Side-chain swaps in an antibody Fv against an Hsp90 ATPase activator homologue domain

The starting antibody covered a patch of β-strands and an adjoining acidic loop on its target, the Activator of Hsp90 ATPase homologue 1/2-like C-terminal domain-containing protein from Alphaproteobacteria. All structures and binding effects described here were computed, not measured.

Target: MSDLQLKRVFPVSPEKLFAWVTTPDKLLKWWGPEGVHIPEHNLNLSRTGPWYSIMQNRDGQRFHVSGQVTHVDGPISVGFTWAWHDEVGTRGAESHVTFTIAATEDGAMLLIDHRDLDGSDTAARHEQGWTSTLRKLEAQLAELT

Starting Fv: VH: EVQLVESGGGLIQPGGSLRLSCAASGLTLENKELHWVRQAPGKGLEWVSVLMVLNFTNYADSVKGRFTISRNNSKNTLYLQMNSLRAEDTAIYYCARLKRFGLESWGQGTLVTVSS VL: DIQMTQSPSSVSASVGDRVTITCRASQGISNKLAWYQQKPGKAPQLLIYAASKLHSGVPPRFSGSGSGTDFTLTITSLQPEDFASYYCQQSYYIDRLTFGGGTKVEIK

Predicted structure:
Amino acid sequence: MSDLQLKRVFPVSPEKLFAWVTTPDKLLKWWGPEGVHIPEHNLNLSRTGPWYSIMQNRDGQRFHVSGQVTHVDGPISVGFTWAWHDEVGTRGAESHVTFTIAATEDGAMLLIDHRDLDGSDTAARHEQGWTSTLRKLEAQLAELT
Amino acid sequence: EVQLVESGGGLIQPGGSLRLSCAASGLTLENKELHWVRQAPGKGLEWVSVLMVLNFTNYADSVKGRFTISRNNSKNTLYLQMNSLRAEDTAIYYCARLKRFGLESWGQGTLVTVSS
Amino acid sequence: DIQMTQSPSSVSASVGDRVTITCRASQGISNKLAWYQQKPGKAPQLLIYAASKLHSGVPPRFSGSGSGTDFTLTITSLQPEDFASYYCQQSYYIDRLTFGGGTKVEIK
Repeated sequence: MSDLQLKRVFPVSPEKLFAWVTTPDKLLKWWGPEGVHIPEHNLNLSRTGPWYSIMQNRDGQRFHVSGQVTHVDGPISVGFTWAWHDEVGTRGAESHVTFTIAATEDGAMLLIDHRDLDGSDTAARHEQGWTSTLRKLEAQLAELT
Repeated sequence: EVQLVESGGGLIQPGGSLRLSCAASGLTLENKELHWVRQAPGKGLEWVSVLMVLNFTNYADSVKGRFTISRNNSKNTLYLQMNSLRAEDTAIYYCARLKRFGLESWGQGTLVTVSS
Repeated sequence: DIQMTQSPSSVSASVGDRVTITCRASQGISNKLAWYQQKPGKAPQLLIYAASKLHSGVPPRFSGSGSGTDFTLTITSLQPEDFASYYCQQSYYIDRLTFGGGTKVEIK
């Protein structure tokens, strides 16, 4: 079962939404919470295999996350693993993320399902981070309509 | 034109059960975002439950575990199964359809009274 | 849950008056705020969606503004049919809607 779920509807087709949440050039326009940029990465959720990103906030603090894309079923679903690295580079506890897309009357819904987070405090922090991240995606896709 | 018509309300004792129905015409309920909203006498509007795409559901904390939302596509009807009813569940119950982030279509409501 | 704080709880006004109702969200909800009108004994009716967009058939004397946490409904020239209760509601979490406490607009 997931430790958090977020659902958002965007005024675009399922195919367009899928491209925006999987392909590198679109993904980079919104990946990471507000105020974060991505100085180093090999983000690509459109194919199976490894991925990572280094997120950097306005204070210069760096946060390293990495994983494996475990399935791609466009335009419906993509799954990947997620783990933070500590300050000495040790990869921490692994969790699992699935993006699911469904057509809606107003466009398409993105479901973010983030499972196996260790404890309710960790789930709450990730929900906060995804919520901030999704505001950026909302802004990007509002510009296209 | 779109019409939503609730039925199944009535008087019930605490601990009892009722099933509300919301029959739709002019709108096919499959793959729509559908809500139940209630209003206690003299009080404001309170969100109760949602049924959305992929058959996801959610409930207000006050009814979670006691109420179940469902839909029959062939009858084009939304349901609210209400179990273990309490006095504080007394309200007019409305079904409504969310579109463009607003509850655009509402039924007329059906009254549920939970009283000894 | 996102709490929606609506004020005032009631207002007495005369035909022709300008009425302003405010709604504050406990956290940012973008423009995902709707306003409803409810007359006694009737179901609510959508007035405004997306904070500022008038629903079909709503008279232009109604307007909405705001984004983030602070929102306003304005009736620029109150008419007899506008004496009703008004509710705000957030749809930022489409699977967990919340309503404001309501504002009753009464004839003075």

Residues are numbered sequentially along each chain, not by an antibody scheme. Each mutant was made from, and compared with, the best design so far, called the parent.

(1) Heavy-chain Met52→Val replaced a CDR-H2 residue that lay against target Lys7. Predicted affinity fell sharply, and the starting design remained the parent. No reliable bound arrangement emerged, perhaps because short, branched valine could not fill the space as flexible methionine had.

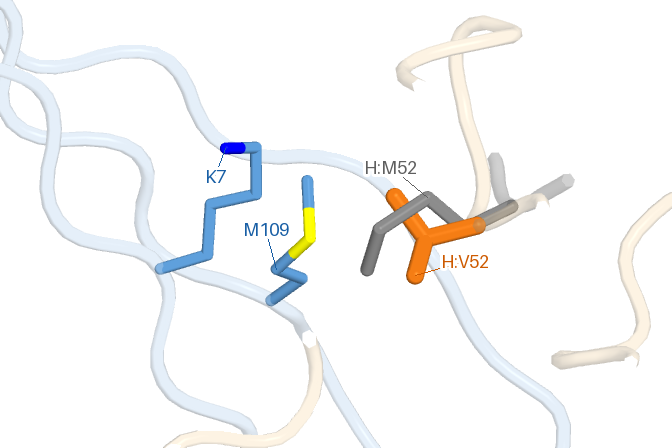
Heavy-chain Met52→Val near target Lys7 and Met109, with the old side chain gray, the new one orange and target residues blue. Each close-up shows one of several predicted models, with close polar atoms joined by dashes; the discussion ignores those that don't recur across predictions.

(2) Light-chain Tyr92→Trp + Tyr93→Val + Ile94→Pro altered CDR-L3, where both tyrosines had contacted target Arg8 and the isoleucine target Lys7. The modelled interaction got stronger, and this mutant became the parent. Trp92 touched and hydrogen-bonded to Arg8, a bond involving backbone, and reached target helix residues Leu134, Arg135 and Glu138. Pro94 lay along target Lys7, Arg8 and Val9, while Val93 only grazed Arg8. Light-chain Gln27 and Ser30 gained hydrogen bonds to Arg135 and Glu138, respectively, and heavy-chain Met52 lost its Lys7 contact. Wider coverage probably helped, although this mutant could not apportion credit among the swaps.

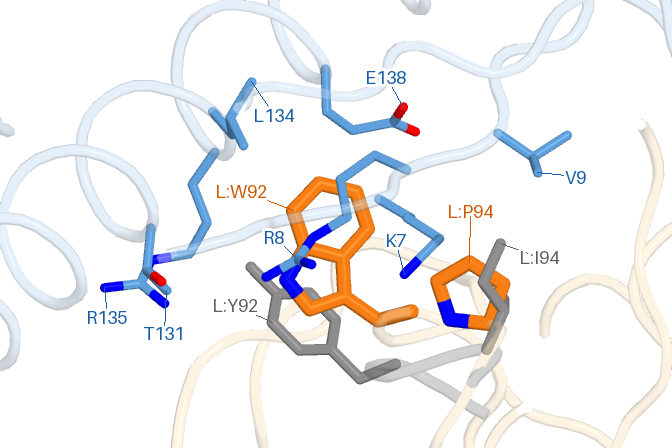
Light-chain Tyr92→Trp and Ile94→Pro with target Lys7, Arg8, Val9, Leu134, Arg135 and Glu138.

(3) Heavy-chain Val53→Trp changed a CDR-H2 residue resting on target Thr104 and Met109. The predicted effect was strongly negative, and the swap was dropped. The complex could not be modelled with confidence; the indole was probably too large for this spot.

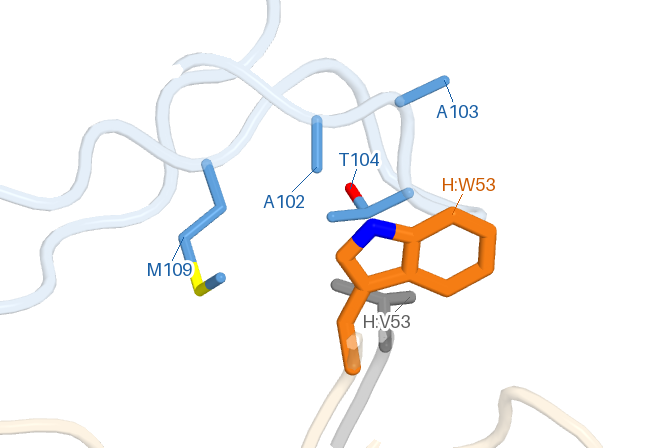
Heavy-chain Val53→Trp beside target Ala102, Ala103, Thr104 and Met109.

(4) Heavy-chain Met52→Leu replaced the methionine, which in this parent contacted target Met109. The modelled interaction got much weaker, so methionine stayed. Leucine made only glancing contact with target Lys7 and Met109. Together with the valine result, this suggested that the site needed a long, unbranched side chain as well as hydrophobicity.

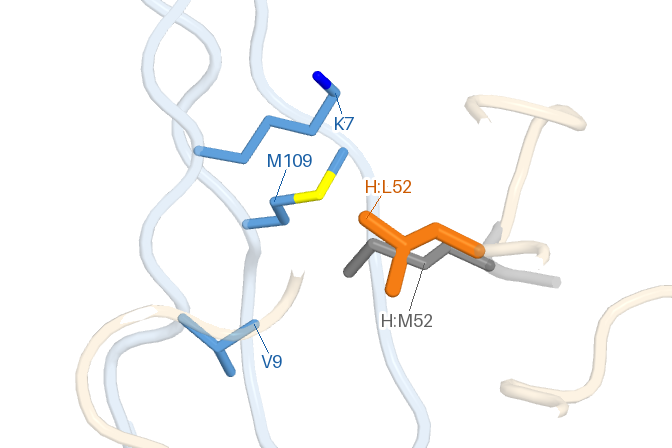
Heavy-chain Met52→Leu near target Lys7, Val9 and Met109.

(5) Heavy-chain Arg97→Glu reversed the charge of a CDR-H3 residue that formed a salt bridge with target Glu105. Predicted affinity dropped steeply, and the parent was kept. No dependable placement was found, plausibly because an attractive ion pair had given way to repulsion from the acidic loop.

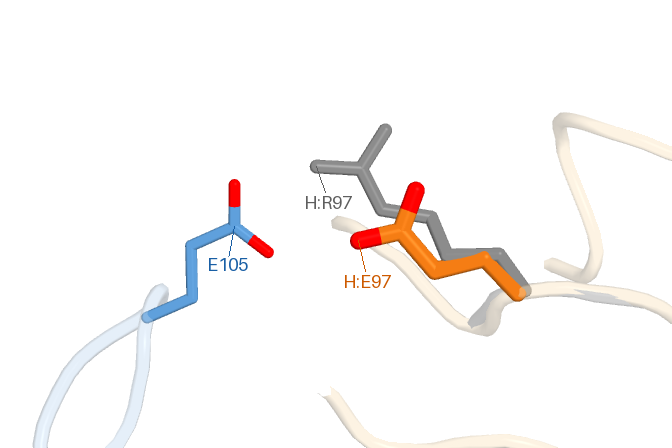
Heavy-chain Arg97→Glu and target Glu105, with the mutant overlaid on the parent's pose.

(6) Heavy-chain Glu33→Phe exchanged a CDR-H1 residue that scarcely reached target Val9 and Thr104. The predicted effect was positive, and the swap was carried forward. The ring settled against target Val9, Thr104 and Met109, a largely nonpolar patch likely to suit it better than a carboxylate. Heavy-chain Met52 regained target Lys7, while heavy-chain Phe56 lost contact with Met109 and light-chain Trp92 lost its hydrogen bond to target Arg8.

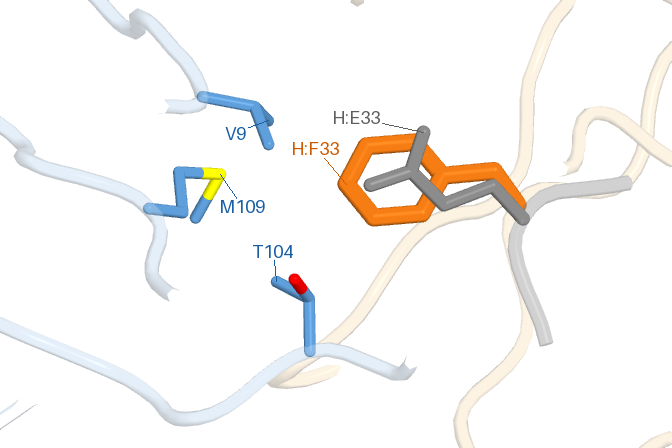
Heavy-chain Glu33→Phe with target Val9, Thr104 and Met109.

(7) Heavy-chain Arg100→Tyr altered a CDR-H3 residue whose backbone hydrogen-bonded to target Asp106. Predicted affinity was essentially unchanged, and the swap was not adopted. The bond persisted, presumably because it did not depend on the side chain. Heavy-chain Phe101 gained contacts with target Pro11 and Asp106, possibly offset by heavy-chain Phe33 losing target Met109.

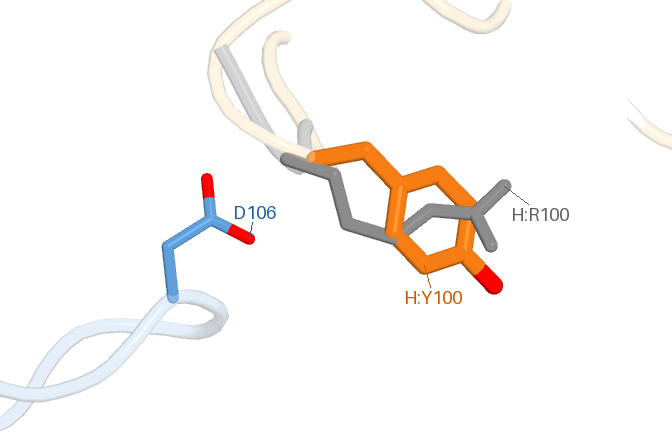
Heavy-chain Arg100→Tyr beside target Asp106.

(8) Heavy-chain Thr28→Ile changed a CDR-H1 residue that had no consistent contact with the target. The predicted effect was neutral, leaving the parent in place. Isoleucine likewise stayed clear of the target, which probably explained the lack of change.

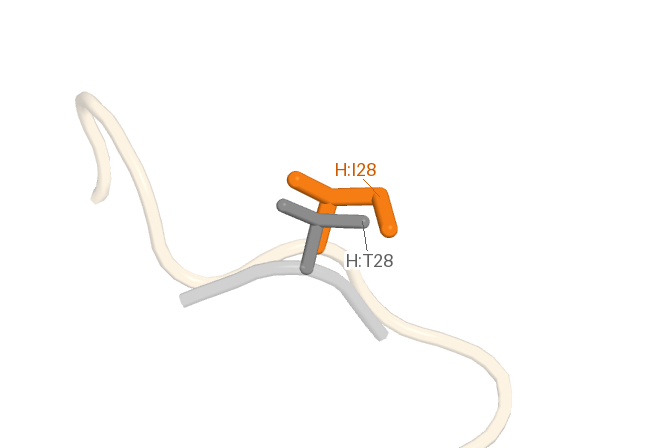
Heavy-chain Thr28→Ile, with no target residue near enough to be drawn.

(9) Heavy-chain Phe33→Asp + Val53→Ala + Lys99→Asn were combined. Phe33 had covered target Val9, Thr104 and Met109, Val53 had touched the latter two, and Lys99 in CDR-H3 had brushed target Glu105 and Asp106. The modelled interaction became far weaker, and the swaps were discarded. Asp33 hardly reached Val9, Ala53 retained only Met109, and Asn99 remained marginal. Heavy-chain Phe101 lost Val9, although heavy-chain Arg100 gained a salt bridge to Asp106. Reduced nonpolar packing was the likely cause, but no individual swap could be blamed.

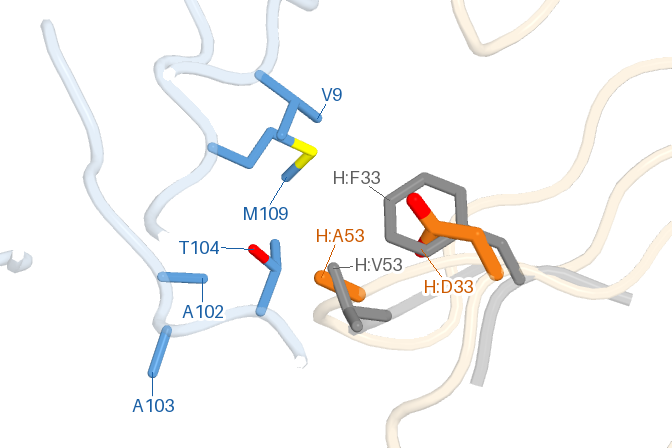
Heavy-chain Val53→Ala and Phe33→Asp near target Val9, Thr104 and Met109.

(10) Light-chain Pro94→Gly removed the ring lying along target Lys7, Arg8 and Val9. Predicted affinity fell by a wide margin, so proline was retained. Glycine formed a main-chain hydrogen bond with the Lys7 backbone. Further polar links joined heavy-chain Lys99 to target Glu105, light-chain Gly28 to target Arg135, and light-chain Trp92 to Arg8. These apparently did not compensate for lost packing and, perhaps, a more flexible loop.

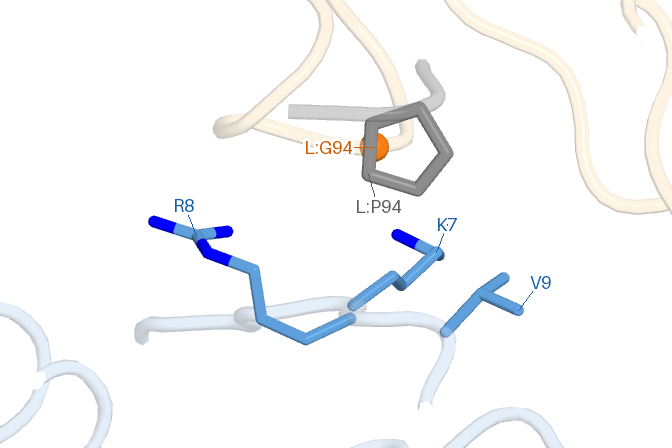
Light-chain Pro94→Gly with target Lys7, Arg8 and Val9.

(11) Light-chain Val93→Trp replaced a residue in faint contact with target Arg8. The predicted effect was heavily negative, and valine stayed. Modelling gave no trustworthy complex. The indole may have crowded the remodelled loop, although tyrosine had been accommodated here at the start and the contacts offered no clear explanation.

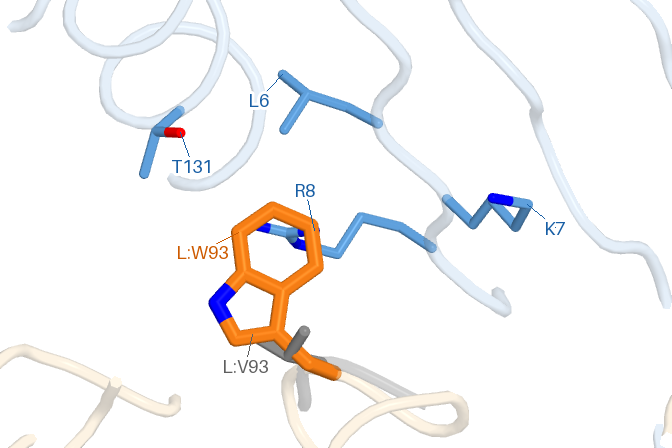
Light-chain Val93→Trp near target Leu6, Lys7, Arg8 and Thr131, with the mutant overlaid on the parent's pose.

(12) Heavy-chain Leu54→Gly + light-chain Gly28→Ala + light-chain Asp95→Phe spanned CDR-H2, CDR-L1 and CDR-L3. Leu54 had rested on target Ala102, Gly28 had skimmed target Arg135, and Asp95 had packed against target Lys7 and formed a salt bridge with it. The modelled interaction weakened greatly, and none of the swaps was kept. The bound geometry was uncertain. Losing the ion pair or the leucine contact could have been responsible, but the effects were not separable.

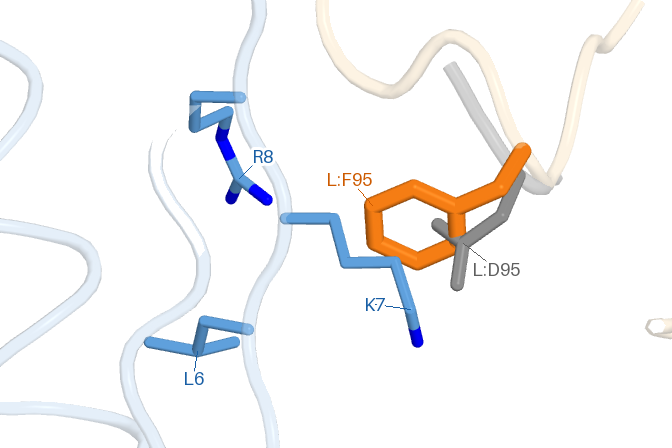
Light-chain Asp95→Phe near target Leu6, Lys7 and Arg8, with the mutant overlaid on the parent's pose.

(13) Light-chain Trp92→Phe changed the residue that in this parent contacted target Arg8, Phe10, Leu134, Arg135 and Glu138. Predicted affinity fell, and tryptophan was kept. Phenylalanine touched only Arg8 and Arg135, suggesting that the smaller ring could not span the space between strand and helix as fully.

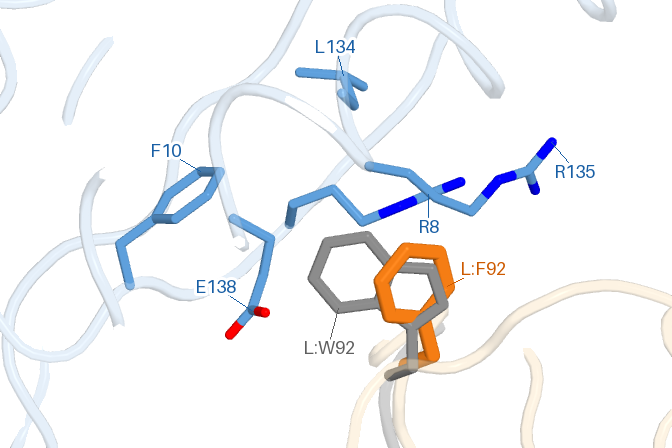
Light-chain Trp92→Phe among target Arg8, Phe10, Leu134, Arg135 and Glu138.

(14) Light-chain Lys32→Arg exchanged a CDR-L1 residue that formed a salt bridge with target Glu138. Predicted affinity rose, making this mutant the parent. Arginine preserved the bridge and added a hydrogen bond to the backbone of target Val9. Its broad guanidinium group probably allowed it to engage helix and strand together.

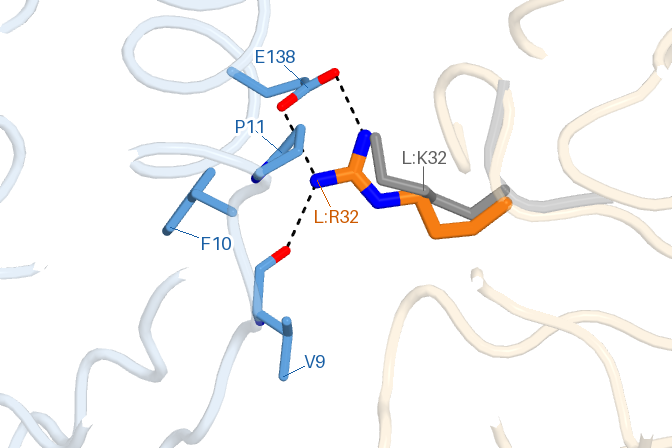
Light-chain Lys32→Arg with target Val9, Phe10, Pro11 and Glu138.

(15) Light-chain Trp92→Asp replaced the indole lying against target Arg8, Phe10, Leu134, Arg135 and Glu138. The predicted effect was negative, and the parent stood. Aspartate formed a salt bridge with Arg8 but gave up the broad packing. Light-chain Gln27 lost its hydrogen bond to Arg135, and light-chain Arg32 touched Glu138 without its salt bridge. As with phenylalanine, reduced coverage seemed the likeliest cause.

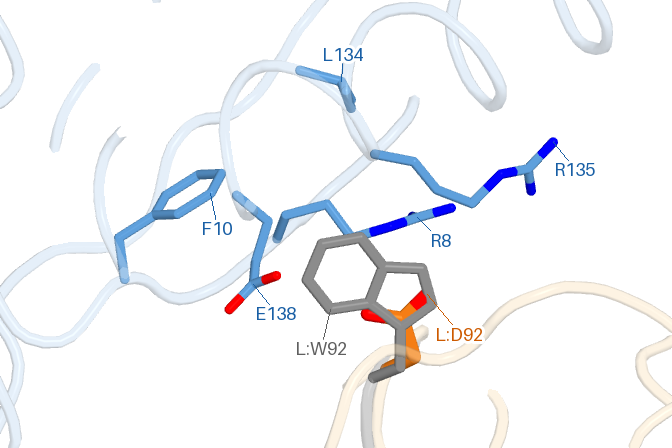
Light-chain Trp92→Asp among target Arg8, Phe10, Leu134, Arg135 and Glu138.

Mutant 14 was the best design overall, carrying heavy-chain Glu33→Phe and light-chain Lys32→Arg + Tyr92→Trp + Tyr93→Val + Ile94→Pro. Its interface was modelled with confidence, and its predicted affinity was far above that of the starting design.

Final Fv: VH: EVQLVESGGGLIQPGGSLRLSCAASGLTLENKFLHWVRQAPGKGLEWVSVLMVLNFTNYADSVKGRFTISRNNSKNTLYLQMNSLRAEDTAIYYCARLKRFGLESWGQGTLVTVSS VL: DIQMTQSPSSVSASVGDRVTITCRASQGISNRLAWYQQKPGKAPQLLIYAASKLHSGVPPRFSGSGSGTDFTLTITSLQPEDFASYYCQQSWVPDRLTFGGGTKVEIK

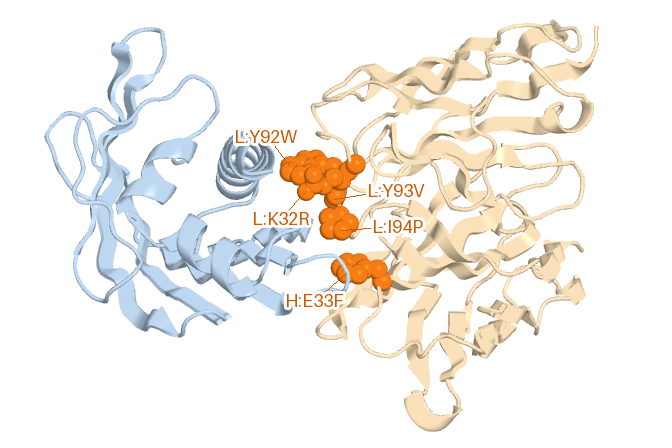
The final complex, with the target pale blue, the antibody pale orange and side chains that differ from the start as orange spheres.

Overall, the predictions favored close packing on the target strands, flanked by complementary charges. On the heavy chain, this meant phenylalanine at 33 over target Val9, Thr104 and Met109, unbranched methionine at 52, compact valine at 53, and arginine at 97 facing target Glu105. On the light chain, it meant tryptophan at 92 spanning target Arg8 and the helix, proline at 94 along the strand, and arginine at 32 linking target Glu138 to the Val9 backbone. Light-chain Asp95 paired with target Lys7 but was never tested alone. Heavy-chain positions 28 and 100 tolerated the swaps tried. The predictions disfavored branched residues at heavy-chain 52, tryptophan at heavy-chain 53 or light-chain 93, an acid facing Glu105, and giving up packing in exchange for new hydrogen bonds or salt bridges.